Substitutions in a minibinder against a helix-turn-helix transcriptional regulator

The target was a helix-turn-helix transcriptional regulator from Alphaproteobacteria.

Target sequence: MSDVARSFAMSEATFRRSLARSGLGFSRVLQNTRLEKGLALLQATDAPISQIALECGFKTPSHFSDSFKKRFGIKPKAIRSAGD

Starting binder sequence: SKHRWRRLVPILLEFAKLLPPEDRRRVYRAIAEGERKMEATDDEAEGERIREEYGLEAATIILLGFERMAAAAQ

Predicted starting complex, target first:
């Protein structure tokens, strides 16, 4: 079990290095994964948007909301309103 | 930007093979759409936007997939 988890973690590290060679920055990919996790939490839970922002590794809820809109085209609050 | 895209695609495909079938199909769709748009343009700036848009999307699916598989295996 831990060996399999270690194998996937090694694949991630190799992937990160391969992306660097292609000129596609890992930090941008990482931010996108955090926003995708934020979207999933918005849809799956009633957690406050400010709490989701911090759980996803953003320094402030404002930074999360702005980045979220940049990626998804709408604000986090709007996702919850539109889904209802 | 076509050259940068052609360098990126093999990397994405190599790592997509490690994903569950559903995640792998999502990566293939992003690559296929990127290929279609890249073929349709001669504009260097548009080509770079296409590479970033579809490359980042595919890479994000891959990284999320690895994180989920690593967590599930623990």

None of these binders was made or assayed, so every structure and outcome below is a computed prediction.

1. L18F/A59I was inferior to the starting design by the score. In binder helix 3, Ala59 had rested against target Phe15, Leu19 and Val29; the larger isoleucine exchanged Val29 for Phe26. Phe18, in binder helix 1, found no lasting partner. The binder shifted, gaining contacts through Arg4 and Arg7 but losing those of Leu56 and the salt bridge from Glu52 to target Arg28. Crowding at position 59 may have caused the movement. The starting sequence remained the working design.

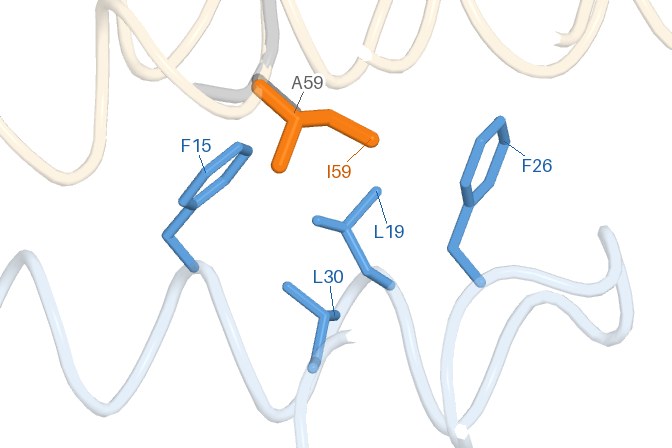
A59I near target Phe15, Leu19 and Phe26, with the earlier binder laid onto the new pose, the old side chain in gray, the new one in orange and target residues in blue. In every panel, a dashed line is a polar contact in that particular model; some don't hold up in repeat predictions, and the text doesn't count them.

2. With L56Y/T60Y, predicted affinity decreased sharply. Both sites lay on binder helix 3, where Leu56 had contacted target Leu24 and Arg28, and Thr60 had contacted target Asn32 and Thr33. The variant could not be placed reliably on the target. One or both aromatic rings may have been hard to accommodate, but the pair did not reveal which.

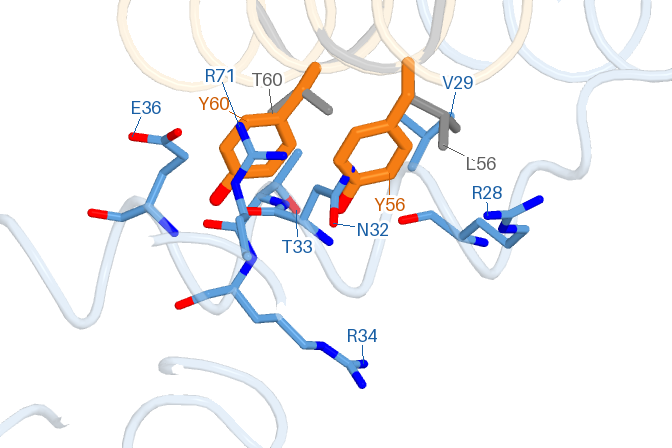
L56Y/T60Y laid onto the earlier design's pose, near target Arg28, Val29, Asn32 and Thr33.

3. R7M/A59R was predicted to be strongly deleterious, and no dependable binding arrangement emerged. Arg7 in binder helix 1 had lacked a consistent partner, whereas Ala59 had faced the hydrophobic side chains of target Phe15, Leu19 and Val29. Burying a long, charged arginine among such groups is costly, which made A59R the likelier cause.

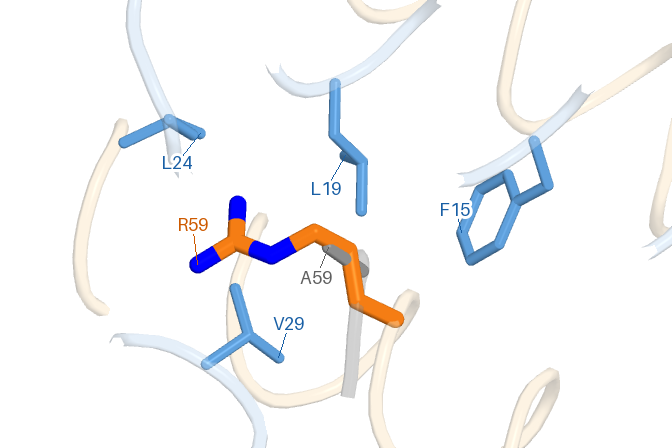
A59R beside target Phe15, Leu19, Leu24 and Val29.

4. L64Q/E67Y was predicted to be neutral and was not kept. On binder helix 3, Gln64 retained leucine's contacts with target Thr33 and Glu36 but lost Lys37. Binder Glu67 had sat near the similarly charged target Glu12; tyrosine instead hydrogen-bonded to that residue and also lay against target Leu30 and Thr33. Binder Ala59 lost touch with target Leu19, so gains and losses may have cancelled.

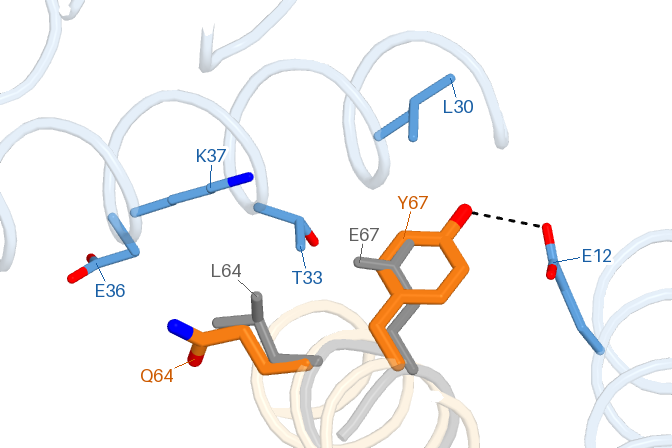
L64Q/E67Y with target Glu12, Leu30, Thr33, Glu36 and Lys37.

5. L12K/E67D was far inferior by the score and gave no trustworthy model of the complex. Leu12 in binder helix 1 had leaned on target Phe15, so lysine introduced a charge at a nonpolar contact. Aspartate shortened binder residue 67 while preserving the negative charge that had been near target Glu12. Either substitution could have contributed.

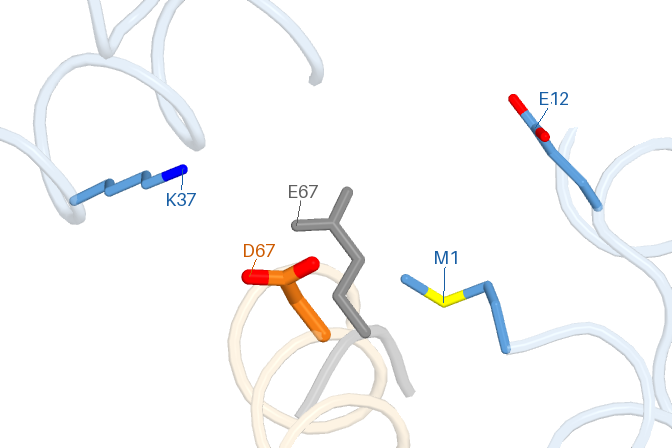
E67D with target Met1, Glu12 and Lys37.

6. L63K/Q74R left predicted affinity essentially unchanged, and the working design stayed as it was. Lys63 in binder helix 3 preserved leucine's contacts with target Glu12, Phe26, Val29 and Thr33, and formed a salt bridge to Glu12. Its hydrocarbon stem apparently stood in for leucine, while the ion pair may only have repaid the cost of taking a charge out of water. The binder's terminal residue 74 merely grazed the target in either form.

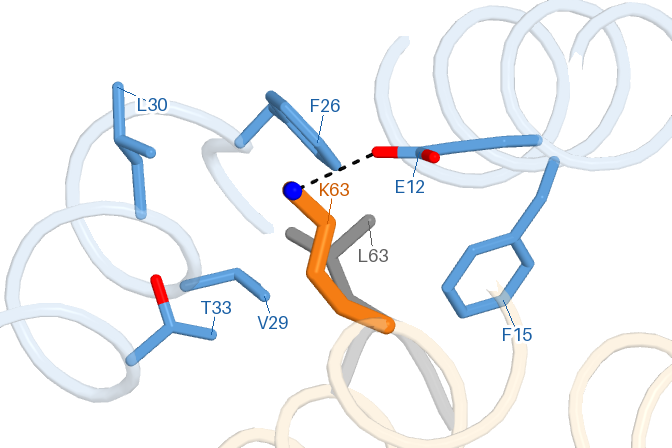
L63K among target Glu12, Phe26, Val29 and Thr33.

7. Predicted affinity increased with L56Y/M69Q, which became the working design. Binder Tyr56 kept leucine's contacts with target Leu24 and Arg28, reached Gly25 and Val29 as well, and hydrogen-bonded to the Gly25 backbone. Farther along helix 3, Gln69 lay against target Phe8 as methionine had. Binder Phe15 also gained contact with target Ser18, and binder Thr60 a hydrogen bond to target Asn32. Tyrosine's broad ring and polar hydroxyl offered a plausible explanation, although its effect was not isolated.

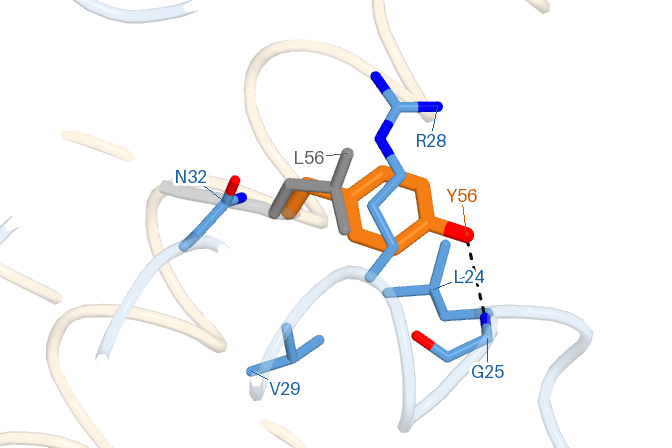
L56Y with target Leu24, Gly25, Arg28 and Val29.

8. E57A/T60L was far inferior to the new working design by the score, and its position on the target was uncertain. Alanine removed the carboxylate with which binder Glu57, on helix 3, had formed a salt bridge to target Arg71. Leucine added bulk and removed the hydroxyl of binder Thr60, a residue that had hydrogen-bonded to target Asn32. Losing either polar interaction could have mattered.

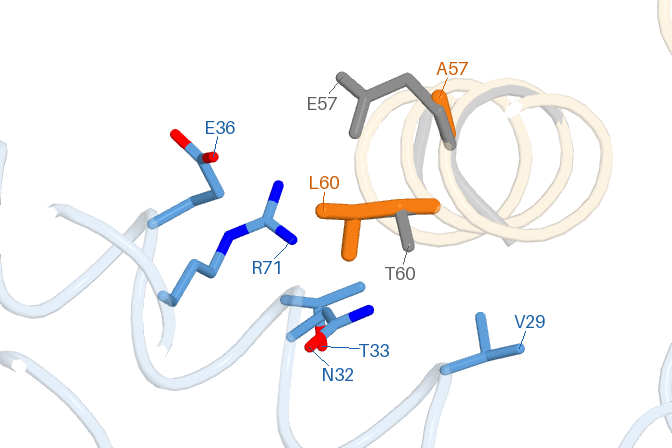
E57A/T60L laid onto the earlier design's pose, near target Asn32, Thr33, Glu36 and Arg71.

9. Y56D/T60Y produced a large decrease in predicted affinity, with no reliable bound structure. Aspartate was probably too short and polar to replace the binder's Tyr56 ring across target Leu24, Gly25, Arg28 and Val29. T60Y had also featured in variant 2, whose other substitution, L56Y, later formed part of an improvement. That comparison suggested that tyrosine fitted poorly against target Asn32 and Thr33.

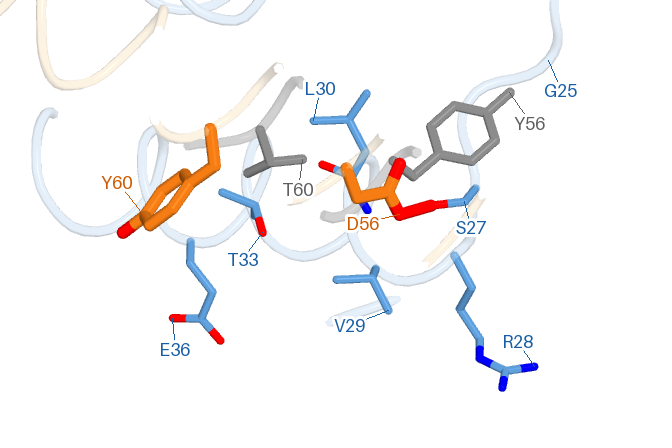
Y56D/T60Y with target Gly25, Arg28, Val29 and Thr33.

10. I62K/A70W was predicted to be highly deleterious. On binder helix 3, Lys62 still met target Phe15, as isoleucine had, and Trp70 turned alanine's marginal contact into packing against target Val4, Ala5 and Phe8. However, binder Ala59 and Phe66 both lost target Phe15, and binder Leu63 lost target Glu12. A charge beside the aromatic ring, or tryptophan's bulk near the helix end, may have disturbed the central packing.

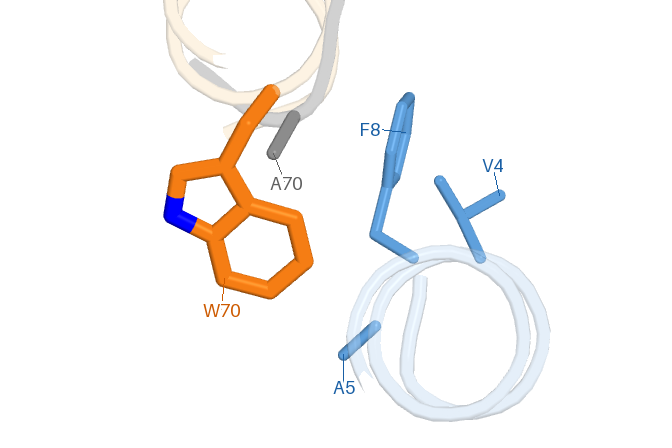
A70W beside target Val4, Ala5 and Phe8.

11. F66M/E67Q was superior by the score and was carried forward. Met66 on binder helix 3 covered the same target residues as phenylalanine: Ser11, Glu12 and Phe15. In the working design, binder Glu67 had formed a salt bridge with target Lys37 but also lay near the negative target Glu12. Glutamine held Lys37 through a hydrogen bond without that repulsion. Charge relief, methionine's flexibility or both may have helped, even though binder Phe15 lost contact with target Ser18.

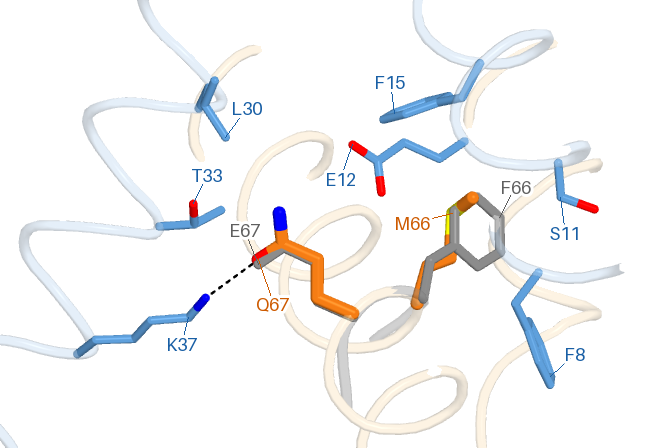
F66M/E67Q with target Ser11, Glu12, Phe15 and Lys37.

12. For R4V/L64Y, predicted affinity decreased. Residue 4 in binder helix 1 only brushed the target before and after. Binder Tyr64 contacted target Thr33, Glu36 and Lys37, just as leucine had, but its neighbours suffered: Thr60 lost its hydrogen bond to target Asn32 and its contact with Thr33, and Gln67 lost its hydrogen bond to target Lys37. The larger ring may have displaced these interactions.

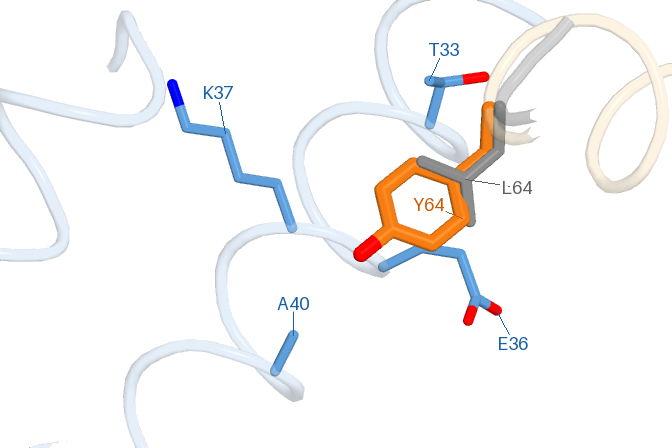
L64Y beside target Thr33, Glu36, Lys37 and Ala40.

13. R7D/Y56L was predicted to be deleterious. Binder Arg7 had only skimmed target Arg21, and aspartate made no persistent contact. Restoring leucine at binder position 56 retained target Leu24, Arg28 and Val29 but gave up both the packing and the backbone hydrogen bond at Gly25. Binder Ala59 also lost target Leu19. This supported a preference for tyrosine, though the charge reversal at position 7 could have contributed.

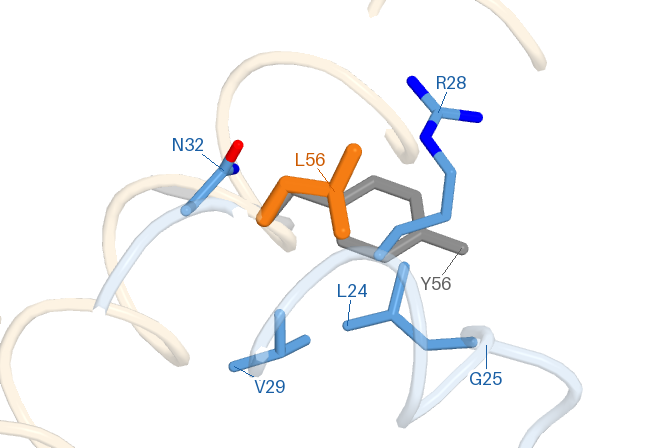
Y56L with target Leu24, Gly25, Arg28 and Val29.

14. F15H/A59M was inferior by the score. In binder helix 1, His15 kept phenylalanine's contacts with target Thr14 and Phe15 and added a hydrogen bond to Ser18. Binder Met59 kept alanine's partners and reached target Leu24, which also gained binder Glu52 but lost binder Leu8. The contacts did not readily explain the result, although every enlargement of position 59 had accompanied a loss.

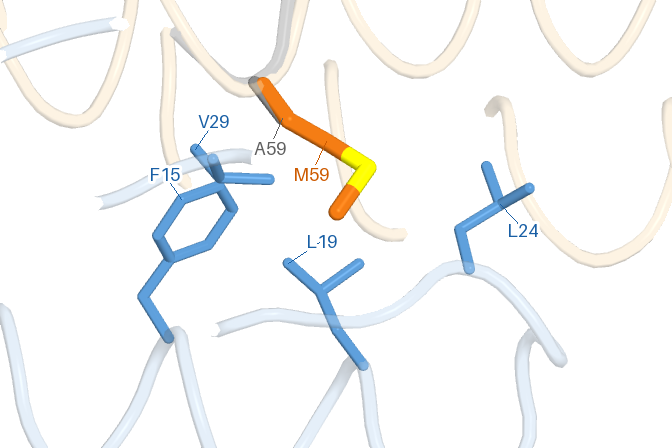
A59M among target Phe15, Leu19, Leu24 and Val29.

15. Predicted affinity decreased greatly with T60Y/L64A. Binder Tyr60 touched target Thr33 but lacked threonine's packing and hydrogen bond with Asn32. Binder Ala64 was apparently too short to reach leucine's partners, target Thr33, Glu36 and Lys37. The hydrogen bond from binder Gln67 to target Lys37 disappeared too, as did the packing of binder Tyr56 against target Gly25. Both substitutions plausibly loosened the fit along helix 3.

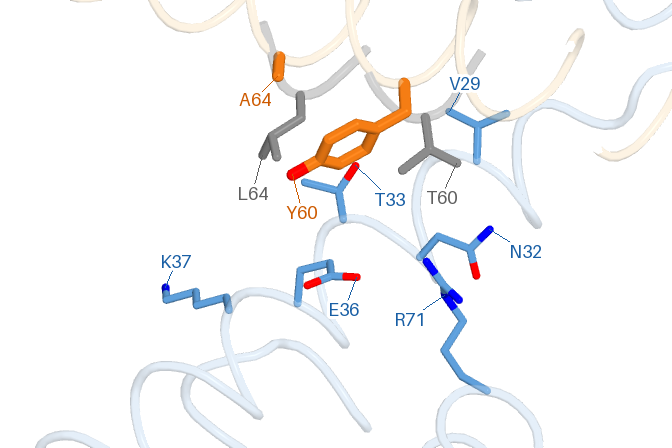
T60Y/L64A with target Asn32, Thr33, Glu36 and Lys37.

16. I11N/L18Q was predicted to be beneficial and was adopted. In binder helix 1, Ile11 had rested on target Ser18, whereas asparagine only grazed Ser18 and Ser22; binder residue 18 stayed at the margin, near target Ser11. Binder Phe15 regained target Ser18, while binder Met66 lost target Glu12 and the binder's Ala73 backbone lost a hydrogen bond to target Ser2. Polar side chains may have suited these edge positions, but the contacts gave no clear reason for the gain.

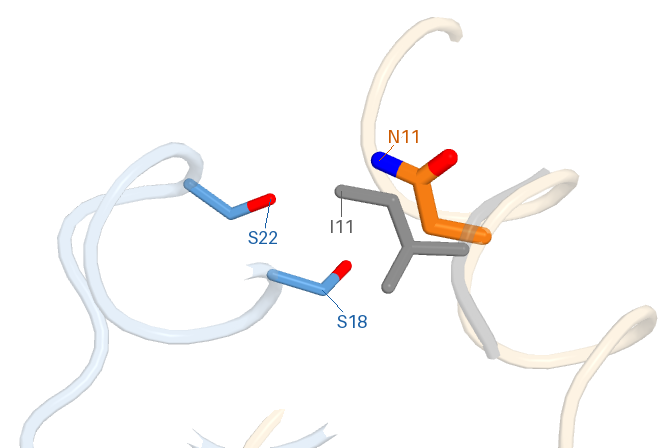
I11N beside target Ser18 and Ser22.

The best design overall was variant 16, which carried I11N/L18Q/L56Y/F66M/E67Q/M69Q. It was far superior to the starting design by the score, and its interface was modelled with confidence.

Final binder sequence: SKHRWRRLVPNLLEFAKQLPPEDRRRVYRAIAEGERKMEATDDEAEGERIREEYGYEAATIILLGMQRQAAAAQ

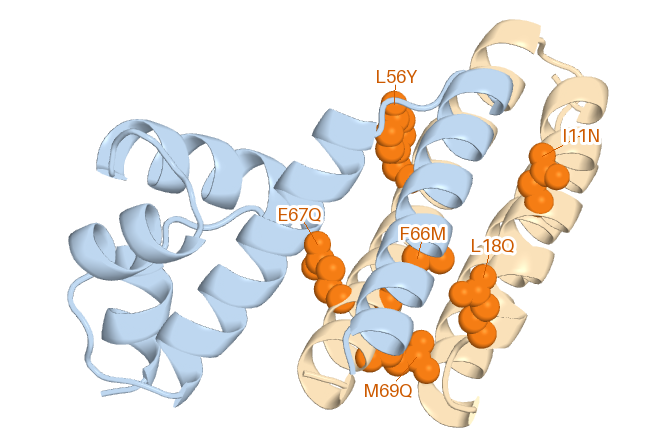
The final complex, with the target in pale blue, the binder in pale orange and the side chains that differ from the start as orange spheres.

Against this target, the predictions favored an interface carried mainly by binder helix 3. They favored tyrosine at position 56, spanning target Leu24, Gly25, Arg28 and Val29 and bonding to the Gly25 backbone; a small alanine at 59, against target Leu19 and Val29; and threonine at 60, hydrogen-bonded to target Asn32. Medium-sized nonpolar side chains at binder positions 62, 63, 64 and 66 together covered target Phe15 and the helical face from Phe26 to Lys37, although lysine at 63 and glutamine at 64 each appeared in a neutral variant.

Around that core, the favored binder paired Glu57 with target Arg71 and an uncharged Gln67 with target Lys37. Its Gln69, Ala70 and Ala73 met target Phe8. Helix 1 contributed Leu8 against target Leu24 and Phe15 against target Thr14, Phe15 and Ser18, with polar amides at edge positions 11 and 18.

The predictions disfavored variants with larger side chains at binder positions 59 or 60, leucine or aspartate in place of Tyr56, tyrosine or alanine at 64, lysine at 12 or 62 beside target Phe15, alanine at 57, aspartate at 67, or tryptophan at 70. Because substitutions always came in pairs, each single-position preference remained an inference, best supported by the repeated results at 56, 59 and 60.